User: The target is a putative restriction endonuclease domain-containing protein from Chromatiaceae.

Target sequence: MATALKDSFVSLEDYFALDTESANARWEWRNGDIVCMTGAQPEHNLCCANLVGELRARLRGSACRTFPSDQRLKVHAGSPYLYPDVSVACRPEFVTINGLRALTNPVLIVEVLSTSTAAHDRGTKFMQYQTIPTLTDYLLVDSNEVAVLHFSKQGGREEGAVWTPRLHEAPTEATRTGLLEDPPDAIKTAVDLPNLGISLPLAEIYLDTALPGAELG

Starting minibinder: SNPIFQIKRYLLRLRVYANAGELADAEYEALAEAFVNLDFGDDAAVERLRREAGRAVREVERRRR

Backbone model:
């Protein structure tokens, strides 16, 4: 027998005690319900800020707009609303649900990974994002090392979506010496987003993070 | 290091070995396809593929000695 959520009330006083004493987490209180808001490290926040800024600057004058983590997405009927770290939509479209406008047509979604974020949360989100017809590019940005995984959707001639992964990272001794024969973009210092007509240098994504290799991009 | 990224690093090495004839193309292609279809939210599946790809790398490198 499941306990009804409306019977599980947390007082505001108990919420403040929890949030005040939490070392690595923030909590949000909403009418007796609490939600864990994982605190982000500076490297994560810098990557998010850099991504928003670089995308906005490079997309200036186009039909495409960049949204930060507070922008809700509506994936499809029957799914929860999601909040990626960064999203981009061209001629953005929204639906109003419960007083908030949820974005419906992203072309790019970016998630910035931290050590405190479980992999399954990000993977579950990506599978849900894949159902968005307009989405063509998805980035996983590691905030603990200079590394970006770029998933790009293969052409519109194929039945069913096929996503191709490409790794971008700071050069290592093995990549500099040619031990790896992966395409040149495996050692490329920029993420190409041809559907948006732009390229994102790793040096700009990781600016000011002080991570090893951030200045090589 | 994030295990999703580690799987891709293993796959890059395995691609080099397959191109050199030191790993069957079909074995590389099976692992690459498994990664593209991987549920990144399934921690057990991610760890299983990471170990499988890592074992394949170590097996090839052992044979090269």
């Amino acid at each position: 027998m499941a306990t009804a959520l409306k019977d599980s009330f947390v007082s505001l006083e108990d919420y403040f005690a929890l949030d005040t004493e939490s070392a690595n987490a923030r909590w949000e209180w909403r009418n007796g319900d609490i939600v864990c808001m994982t605190g982000a490290q500076p490297e994560h926040n810098l990557c998010c800020a850099n991504l928003v800024g670089e995308l906005r600057a490079r997309l200036r004058g186009s039909a495409c707009r960049t949204f930060p983590s507070d922008q809700r997405l509506k994936v499809h009927a029957g799914s929860p609303y999601l909040y990626p770290d960064v999203s981009v939509a061209c001629r953005p479209e929204f639906v109003t649900i419960n007083g908030l406008r949820a974005l419906t047509n992203p072309v790019l979604i970016v998630e910035v990974l931290s050590t405190s974020t479980a992999a399954h949360d990000r993977g579950t989100k990506f599978m849900q994002y894949q159902t968005i017809p307009t989405l063509t590019d998805y980035l996983l940005v590691d905030s603990n090392e200079v590394a970006v995984l770029h998933f790009s959707k293969q052409g519109g001639r194929e039945e069913g979506a096929v996503w191709t992964p490409r790794l971008h990272e700071a050069p290592t001794e093995a990549t500099r010496t040619g031990l790896l024969e992966d395409p040149p973009d495996a050692i490329k210092t920029a993420v190409d987003l041809p559907n948006l007509g732009i390229s994102l240098p790793l040096a700009e994504i990781y600016l000011d993070t002080a991570l090893p290799g951030a200045e090589l991009g | 290091s994030n295990p999703i990224f580690q799987i891709k690093r293993y796959l890059l090495r395995l691609r080099v070995y397959a191109n050199a004839g030191e790993l069957a193309d079909a074995e590389y292609e099976a692992l690459a396809e498994a990664f593209v279809n991987l549920d990144f939210g399934d921690d057990a599946a991610v760890e299983r593929l990471r170990r499988e790809a890592g074992r394949a790398v170590r097996e090839v490198e052992r044979r090269r000695r």

Every structure and binding effect discussed here is a computational prediction, not a measurement.

Are the binder edits I7R/K8H harmful or helpful to the complex?

Expert: Very harmful, by prediction, so the starting design remains the reference. In the binder's first helix, Ile7 has no steady target contact, while Lys8 lies against the target's Leu149 and Leu167 and hydrogen-bonds to the backbone of its Pro165. The candidate has no reliable pose, leaving no new contacts to show which edit is responsible.

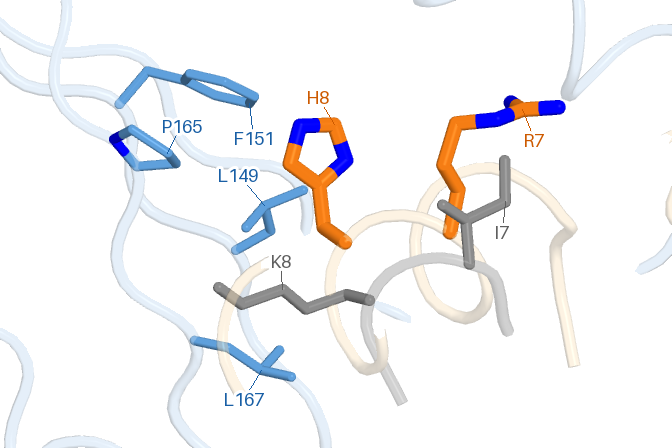
K8H and I7R near the target's Leu149, Pro165 and Leu167, with old side chains gray, new ones orange and target residues blue. Only one of the repeated predictions is pictured each time, with dashes for its possible hydrogen bonds; the description keeps to bonds found in a majority of the models.

User: With K8I/R9K/F40H/D43E, would the complex be more or less stable?

Expert: Much less stable in the prediction, which cannot place the binder with confidence. Besides Lys8, the edits replace Arg9, which forms salt bridges with the target's Glu145 and Glu169; Phe40, a loop residue resting on the target's Phe126 and Phe151; and Asp43, which meets the target's His120 from the third helix. Any of these changes could contribute.

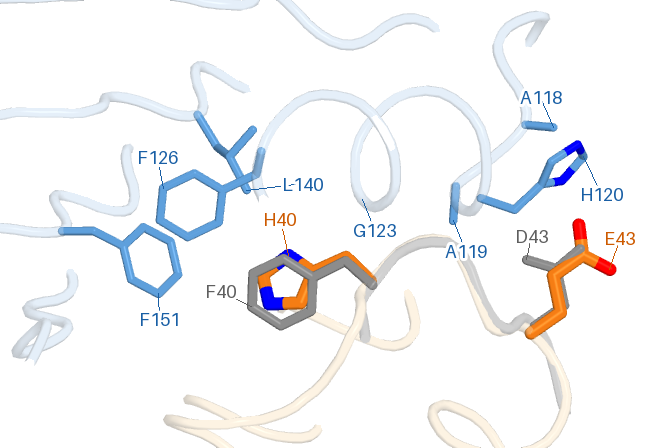
F40H and D43E laid onto the reference pose, near the target's His120, Phe126 and Phe151.

User: Does L12S/F40Q tend to improve or spoil binding?

Expert: It is predicted to spoil it badly. Binder Leu12, in the first helix, covers the target's Leu167, and binder Phe40 sits against two aromatic rings. Both become polar, and no convincing pose emerges. Giving up two hydrophobic contacts together may be too much for this reference, though neither edit is isolated.

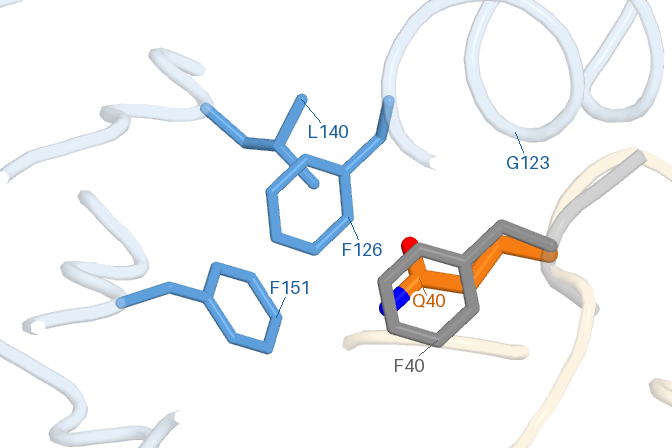
F40Q laid onto the reference pose, beside the target's Gly123, Phe126 and Phe151.

User: Estimate whether N19E/F35L improves, impairs or maintains binding.

Expert: It likely maintains it, and the reference stays. Binder position 19 makes no lasting contact before or after. In the second helix, Leu35 rests on the target's Pro165 as Phe35 does, suggesting that an aliphatic side chain can serve there. Binder Val36 gains the target's Trp163, while binder Asp43 comes close to the target's like-charged Asp121.

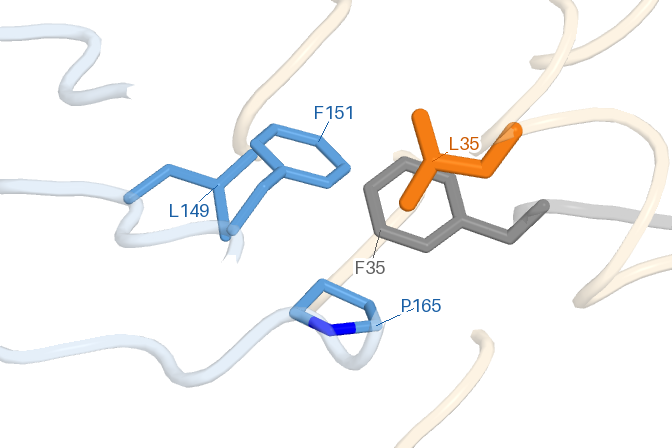
F35L near the target's Leu149, Phe151 and Pro165.

User: Is F5Y/F35H likely to strengthen binding?

Expert: No, it probably weakens it greatly, and no trustworthy pose is found. Binder Phe5, in the first helix, nestles among the target's Leu140, Asp142, Ala147, Val148, Leu149 and Leu167. A tyrosine hydroxyl may be hard to fit into that mostly nonpolar site. His35 also brings polarity to the contact with the target's Pro165, so the cause is uncertain.

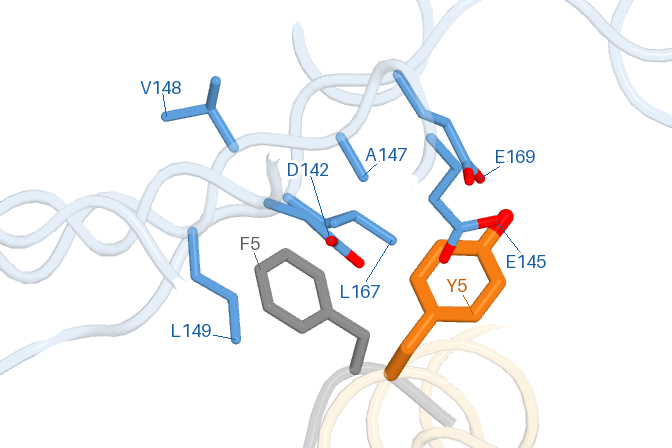
F5Y laid onto the reference pose, among the target's Asp142, Ala147, Leu149 and Leu167.

User: Is K8H/L12T harmful or helpful to the complex?

Expert: Neither; it is predicted to be roughly neutral and is not kept. Binder His8 retains all of lysine's contacts and adds packing against the target's Pro165 and Arg166. Thr12 lets go of the target's Leu167, which binder Arg9 now touches. Histidine is thus tolerated here, hinting that the loss with I7R/K8H involves Arg7.

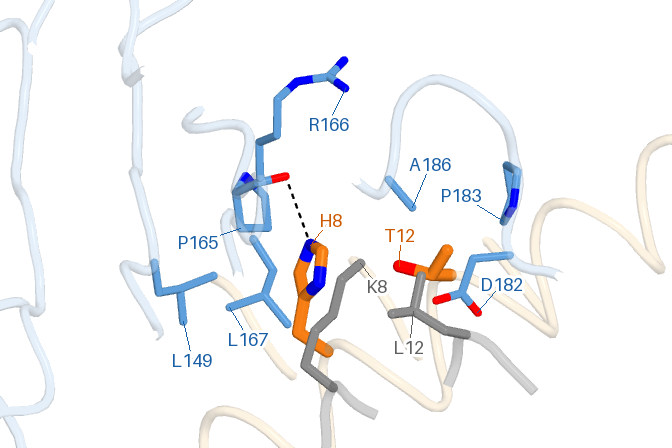
K8H and L12T near the target's Leu149, Pro165, Arg166 and Leu167.

User: If K8F/R50T went into the binder, would the complex be more or less stable?

Expert: More stable, as modelled, and this candidate becomes the reference. Binder Phe8 gives up lysine's backbone hydrogen bond but spreads across the target's Leu149, Pro165, Arg166 and Leu167. A nonpolar ring plausibly suits this largely hydrophobic strand surface. Position 50, in the binder's third helix, has no steady contact either way, although an indirect contribution remains possible.

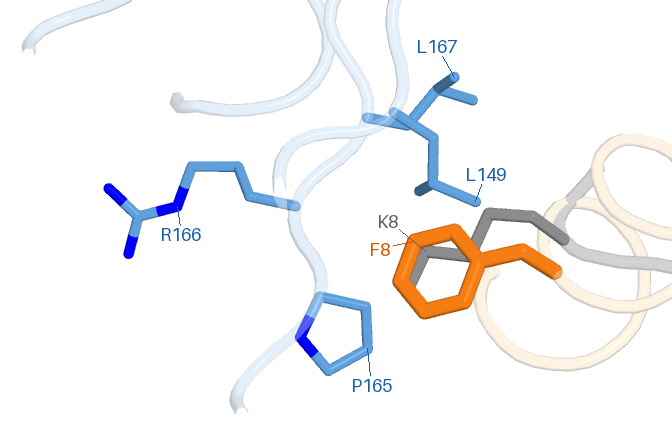
K8F beside the target's Leu149, Pro165, Arg166 and Leu167.

User: Tell me whether R9K/V16A/F35N/F40Y tends to improve or spoil binding.

Expert: It spoils predicted binding severely, and the pose shifts. Binder Lys9 keeps the salt bridge to the target's Glu145 but not Glu169. Asn35 loses the target's Phe151 and Pro165, Tyr40 loses its Gly123, Phe126 and Phe151, and binder position 16 stays out of contact. New hydrogen bonds from binder Ser1 to the target's Asp142 and Glu145 apparently cannot compensate.

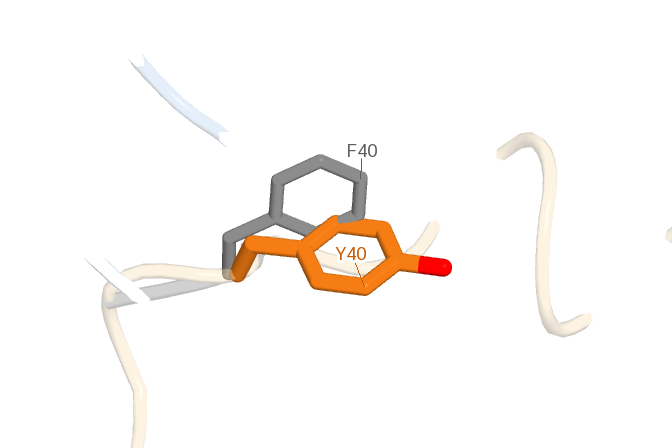
F40Y with the old binder laid onto the new pose, and no target residue close enough to draw.

User: Would you expect F5Q/R15K to improve, impair or maintain binding?

Expert: I expect it to impair binding sharply, and the candidate has no dependable pose. Binder Arg15, in the first helix, has no steady contact in this reference, and lysine preserves its charge. That makes F5Q the likelier cause, since it swaps a well-enclosed ring for a polar amide.

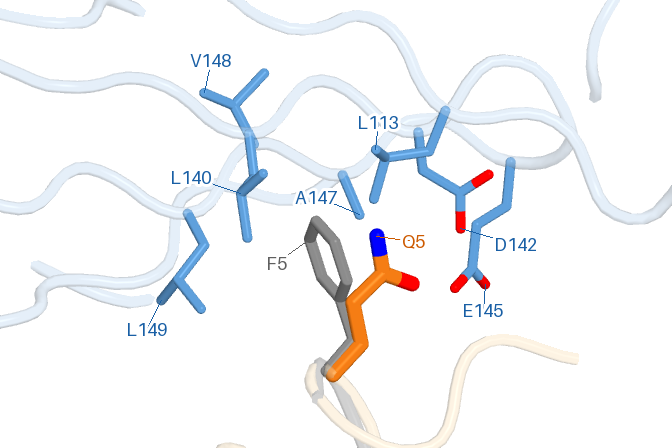
F5Q laid onto the reference pose, near the target's Leu140, Asp142, Ala147 and Leu149.

User: Is F8Y/R15N likely to strengthen binding?

Expert: No, it probably weakens it. Binder Tyr8 keeps the target's Leu149, Pro165 and Leu167 and hydrogen-bonds to the Pro165 backbone, but loses Arg166. Asn15, like the arginine, has no steady partner. Elsewhere, binder Leu12 slips off the target's Leu167 and binder Pro3 reaches its Ser116. These mixed changes do not clearly explain the decline.

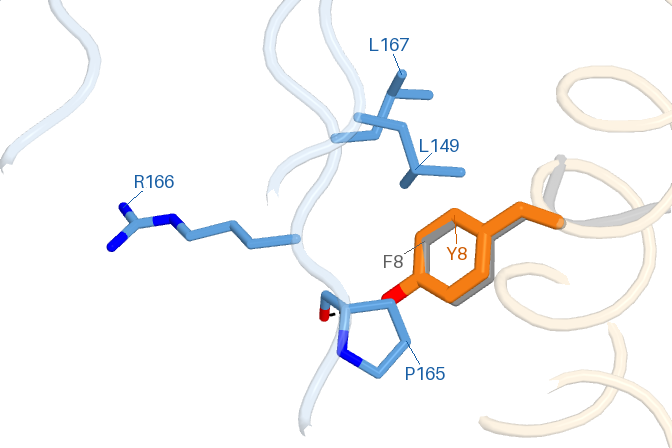
F8Y beside the target's Leu149, Pro165, Arg166 and Leu167.

User: Is F8M/R9D harmful or helpful to the complex?

Expert: Strongly harmful in the prediction, with no credible pose. Binder Asp9 puts a negative charge where arginine pairs with the target's Glu145 and Glu169, so repulsion is a reasonable inference. Met8 also replaces a flat ring with a flexible chain, and its share of the loss is unknown.

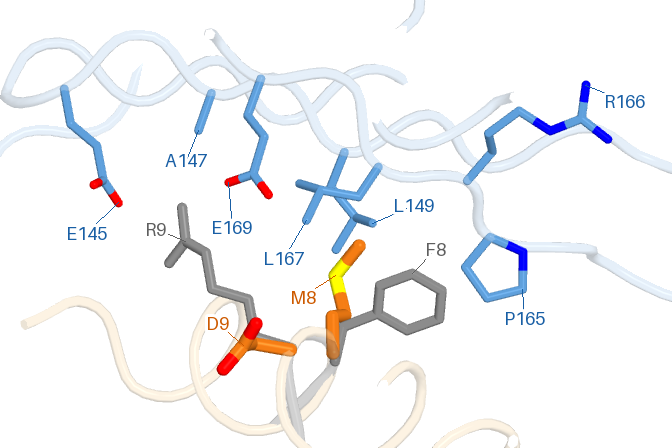
F8M and R9D laid onto the reference pose, near the target's Glu145, Leu167 and Glu169.

User: Would F5L/F35Y make the complex more or less stable?

Expert: Less stable, by prediction. Of the target residues surrounding binder Phe5, Leu5 retains only Ala147. Binder Tyr35 keeps the target's Phe151 but loses Pro165. Leucine is hydrophobic yet seems too small to fill the site, although both edits shed contacts and either could matter.

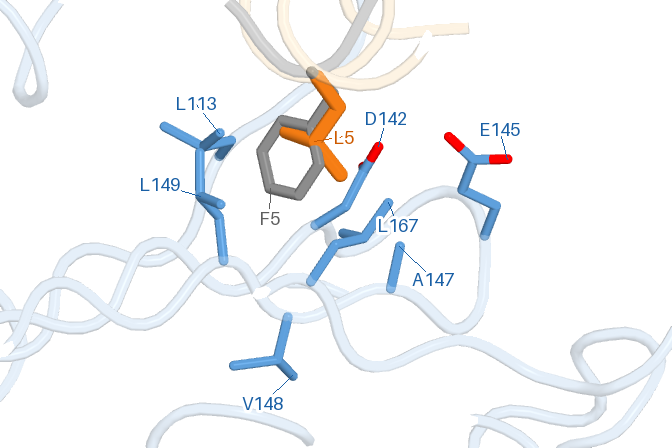
F5L near the target's Asp142, Ala147, Leu149 and Leu167.

User: Does L38K/F40E tend to improve or spoil binding?

Expert: It is expected to spoil it badly, and the binder cannot be reliably placed. In the binder's loop, Leu38 only grazes the target's Met127, while Phe40 lies on its Gly123, Phe126 and Phe151. Both edits bring charge to nonpolar surroundings, where shedding water may be costly.

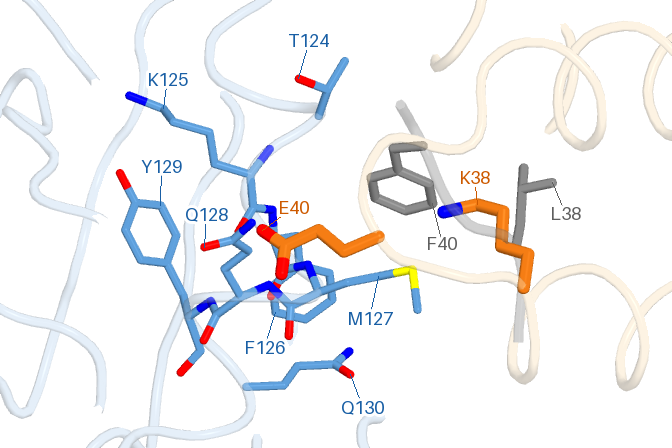
F40E and L38K laid onto the reference pose, near the target's Phe126, Met127 and Gln130.

User: Estimate whether Y10L/F40Q improves, impairs or maintains binding.

Expert: It likely improves it, giving a new reference. Binder position 10, in the first helix, has no steady contact with either side chain. Gln40 keeps only the target's Gly123, but binder Phe35 gains the target's Leu149 and binder Val36 its Trp163. The second helix may settle better, though the contacts do not fully explain the gain. Given L12S/F40Q, the effect of Gln40 appears to depend on the surrounding sequence.

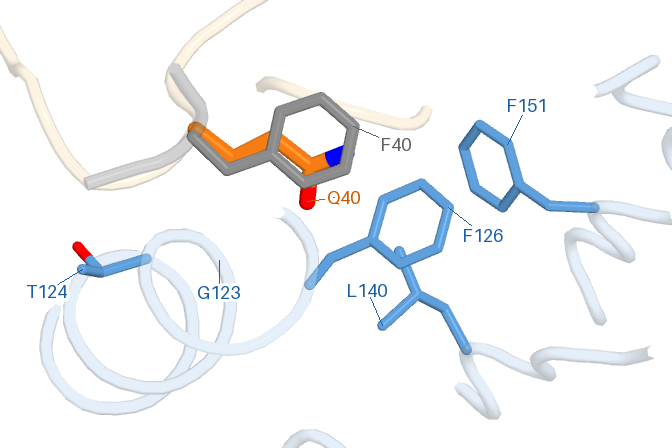
F40Q near the target's Gly123, Phe126 and Phe151.

User: Is L12F/G41Q likely to strengthen binding?

Expert: No, it probably weakens it greatly. Binder Phe12 loses leucine's hold on the target's Leu167 and merely brushes Arg166. In the loop, binder Gly41 skims the target's His120, Gly123 and Thr124, whereas Gln41 presses against His120 and Asp121. Added bulk may fit poorly at either position, and losing glycine could also strain the loop.

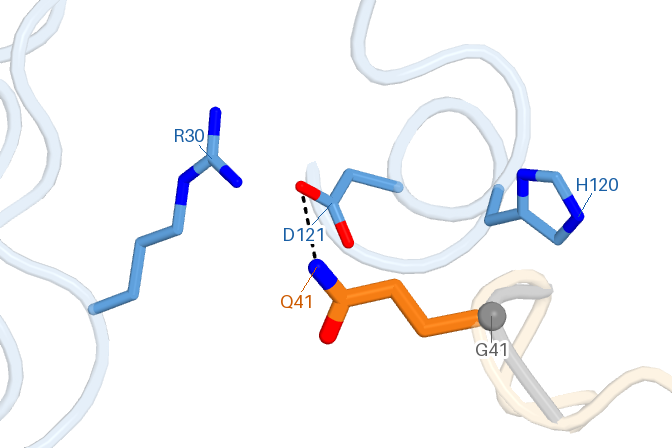
G41Q with the old binder laid onto the new pose, near the target's Arg30, His120 and Asp121.

User: Is I7Q/F8Y/L12S/A32S harmful or helpful to the complex?

Expert: Very helpful, by prediction, and it becomes the reference. Binder Tyr8 keeps the target's Leu149 and Pro165, trading Arg166 and Leu167 for Phe151. Ser12 only grazes the target's Leu167, second-helix Ser32 brushes its Pro165, and position 7 still has no steady partner.

Binder Phe35 loses its packing, but the binder's N-terminus gains: Ser1 meets the target's Glu145, Asn2 hydrogen-bonds to the backbone of its Ser114, and Ile4 rests on its Leu140. Better seating of the first helix may explain the gain. No single edit can take credit, and F8Y and L12S each also appear in poorer candidates.

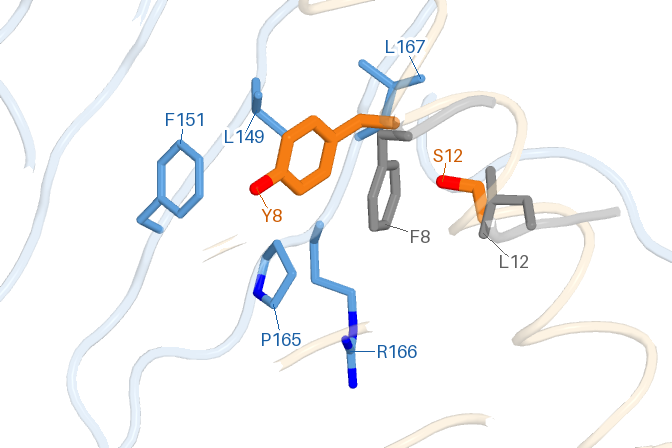
F8Y and L12S near the target's Leu149, Phe151, Pro165 and Leu167.

User: With N2Q/R13T/D39S/R64G, would the complex be more or less stable?

Expert: Much less stable, as computed. Binder Gln2 keeps asparagine's contacts with the target's Leu113 and Ser114, and exchanges packing on Arg122 for a hydrogen bond. Thr13 and Ser39 lose light contacts, the first with the target's Leu180, the second with its Thr124 and Met127. Gly64 removes a salt bridge to the target's Glu181, and binder Ile4 leaves the target's Leu140. These losses may add up, outweighing new packing by binder Phe5 and Gln40.

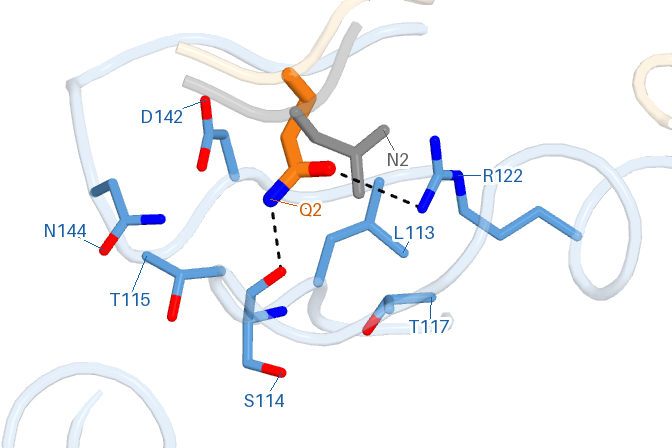
N2Q near the target's Leu113, Ser114 and Arg122.

User: Which design is best overall?

Expert: The one carrying I7Q/K8Y/Y10L/L12S/A32S/F40Q/R50T. It has a confidently modelled interface and is predicted to bind far better than the start.

Final sequence: SNPIFQQYRLLSRLRVYANAGELADAEYEALSEAFVNLDQGDDAAVERLTREAGRAVREVERRRR

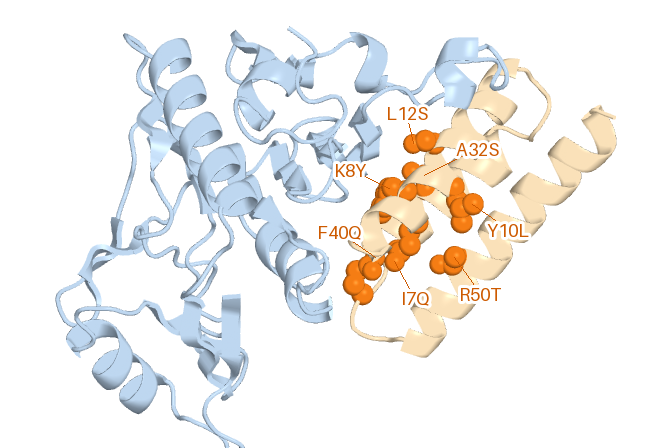
The final complex, with the target pale blue, the binder pale orange and side chains that differ from the start as orange spheres.

User: What does this target want from a binder?

Expert: The predictions favor a first helix laid against the target's hydrophobic strands. Binder Phe5 is central, among the target's Leu140, Ala147, Leu149 and Leu167, with binder Ile4 alongside. An aromatic residue at binder position 8 and the nonpolar Val36 cover the target's Phe151 and Pro165.

Around that core, they favor binder Arg9 facing the target's Glu145 and Glu169, Asn2 bonding to the backbone of its Ser114, and Arg64 pairing with its Glu181. Binder positions 12 and 40 accept serine and glutamine in the right context.

They argue against replacing binder Phe5, making position 9 acidic, making position 35 polar, charging positions 38 and 40, or enlarging positions 12 and 41. Each of those edits comes paired with others, so these cautions remain inferences.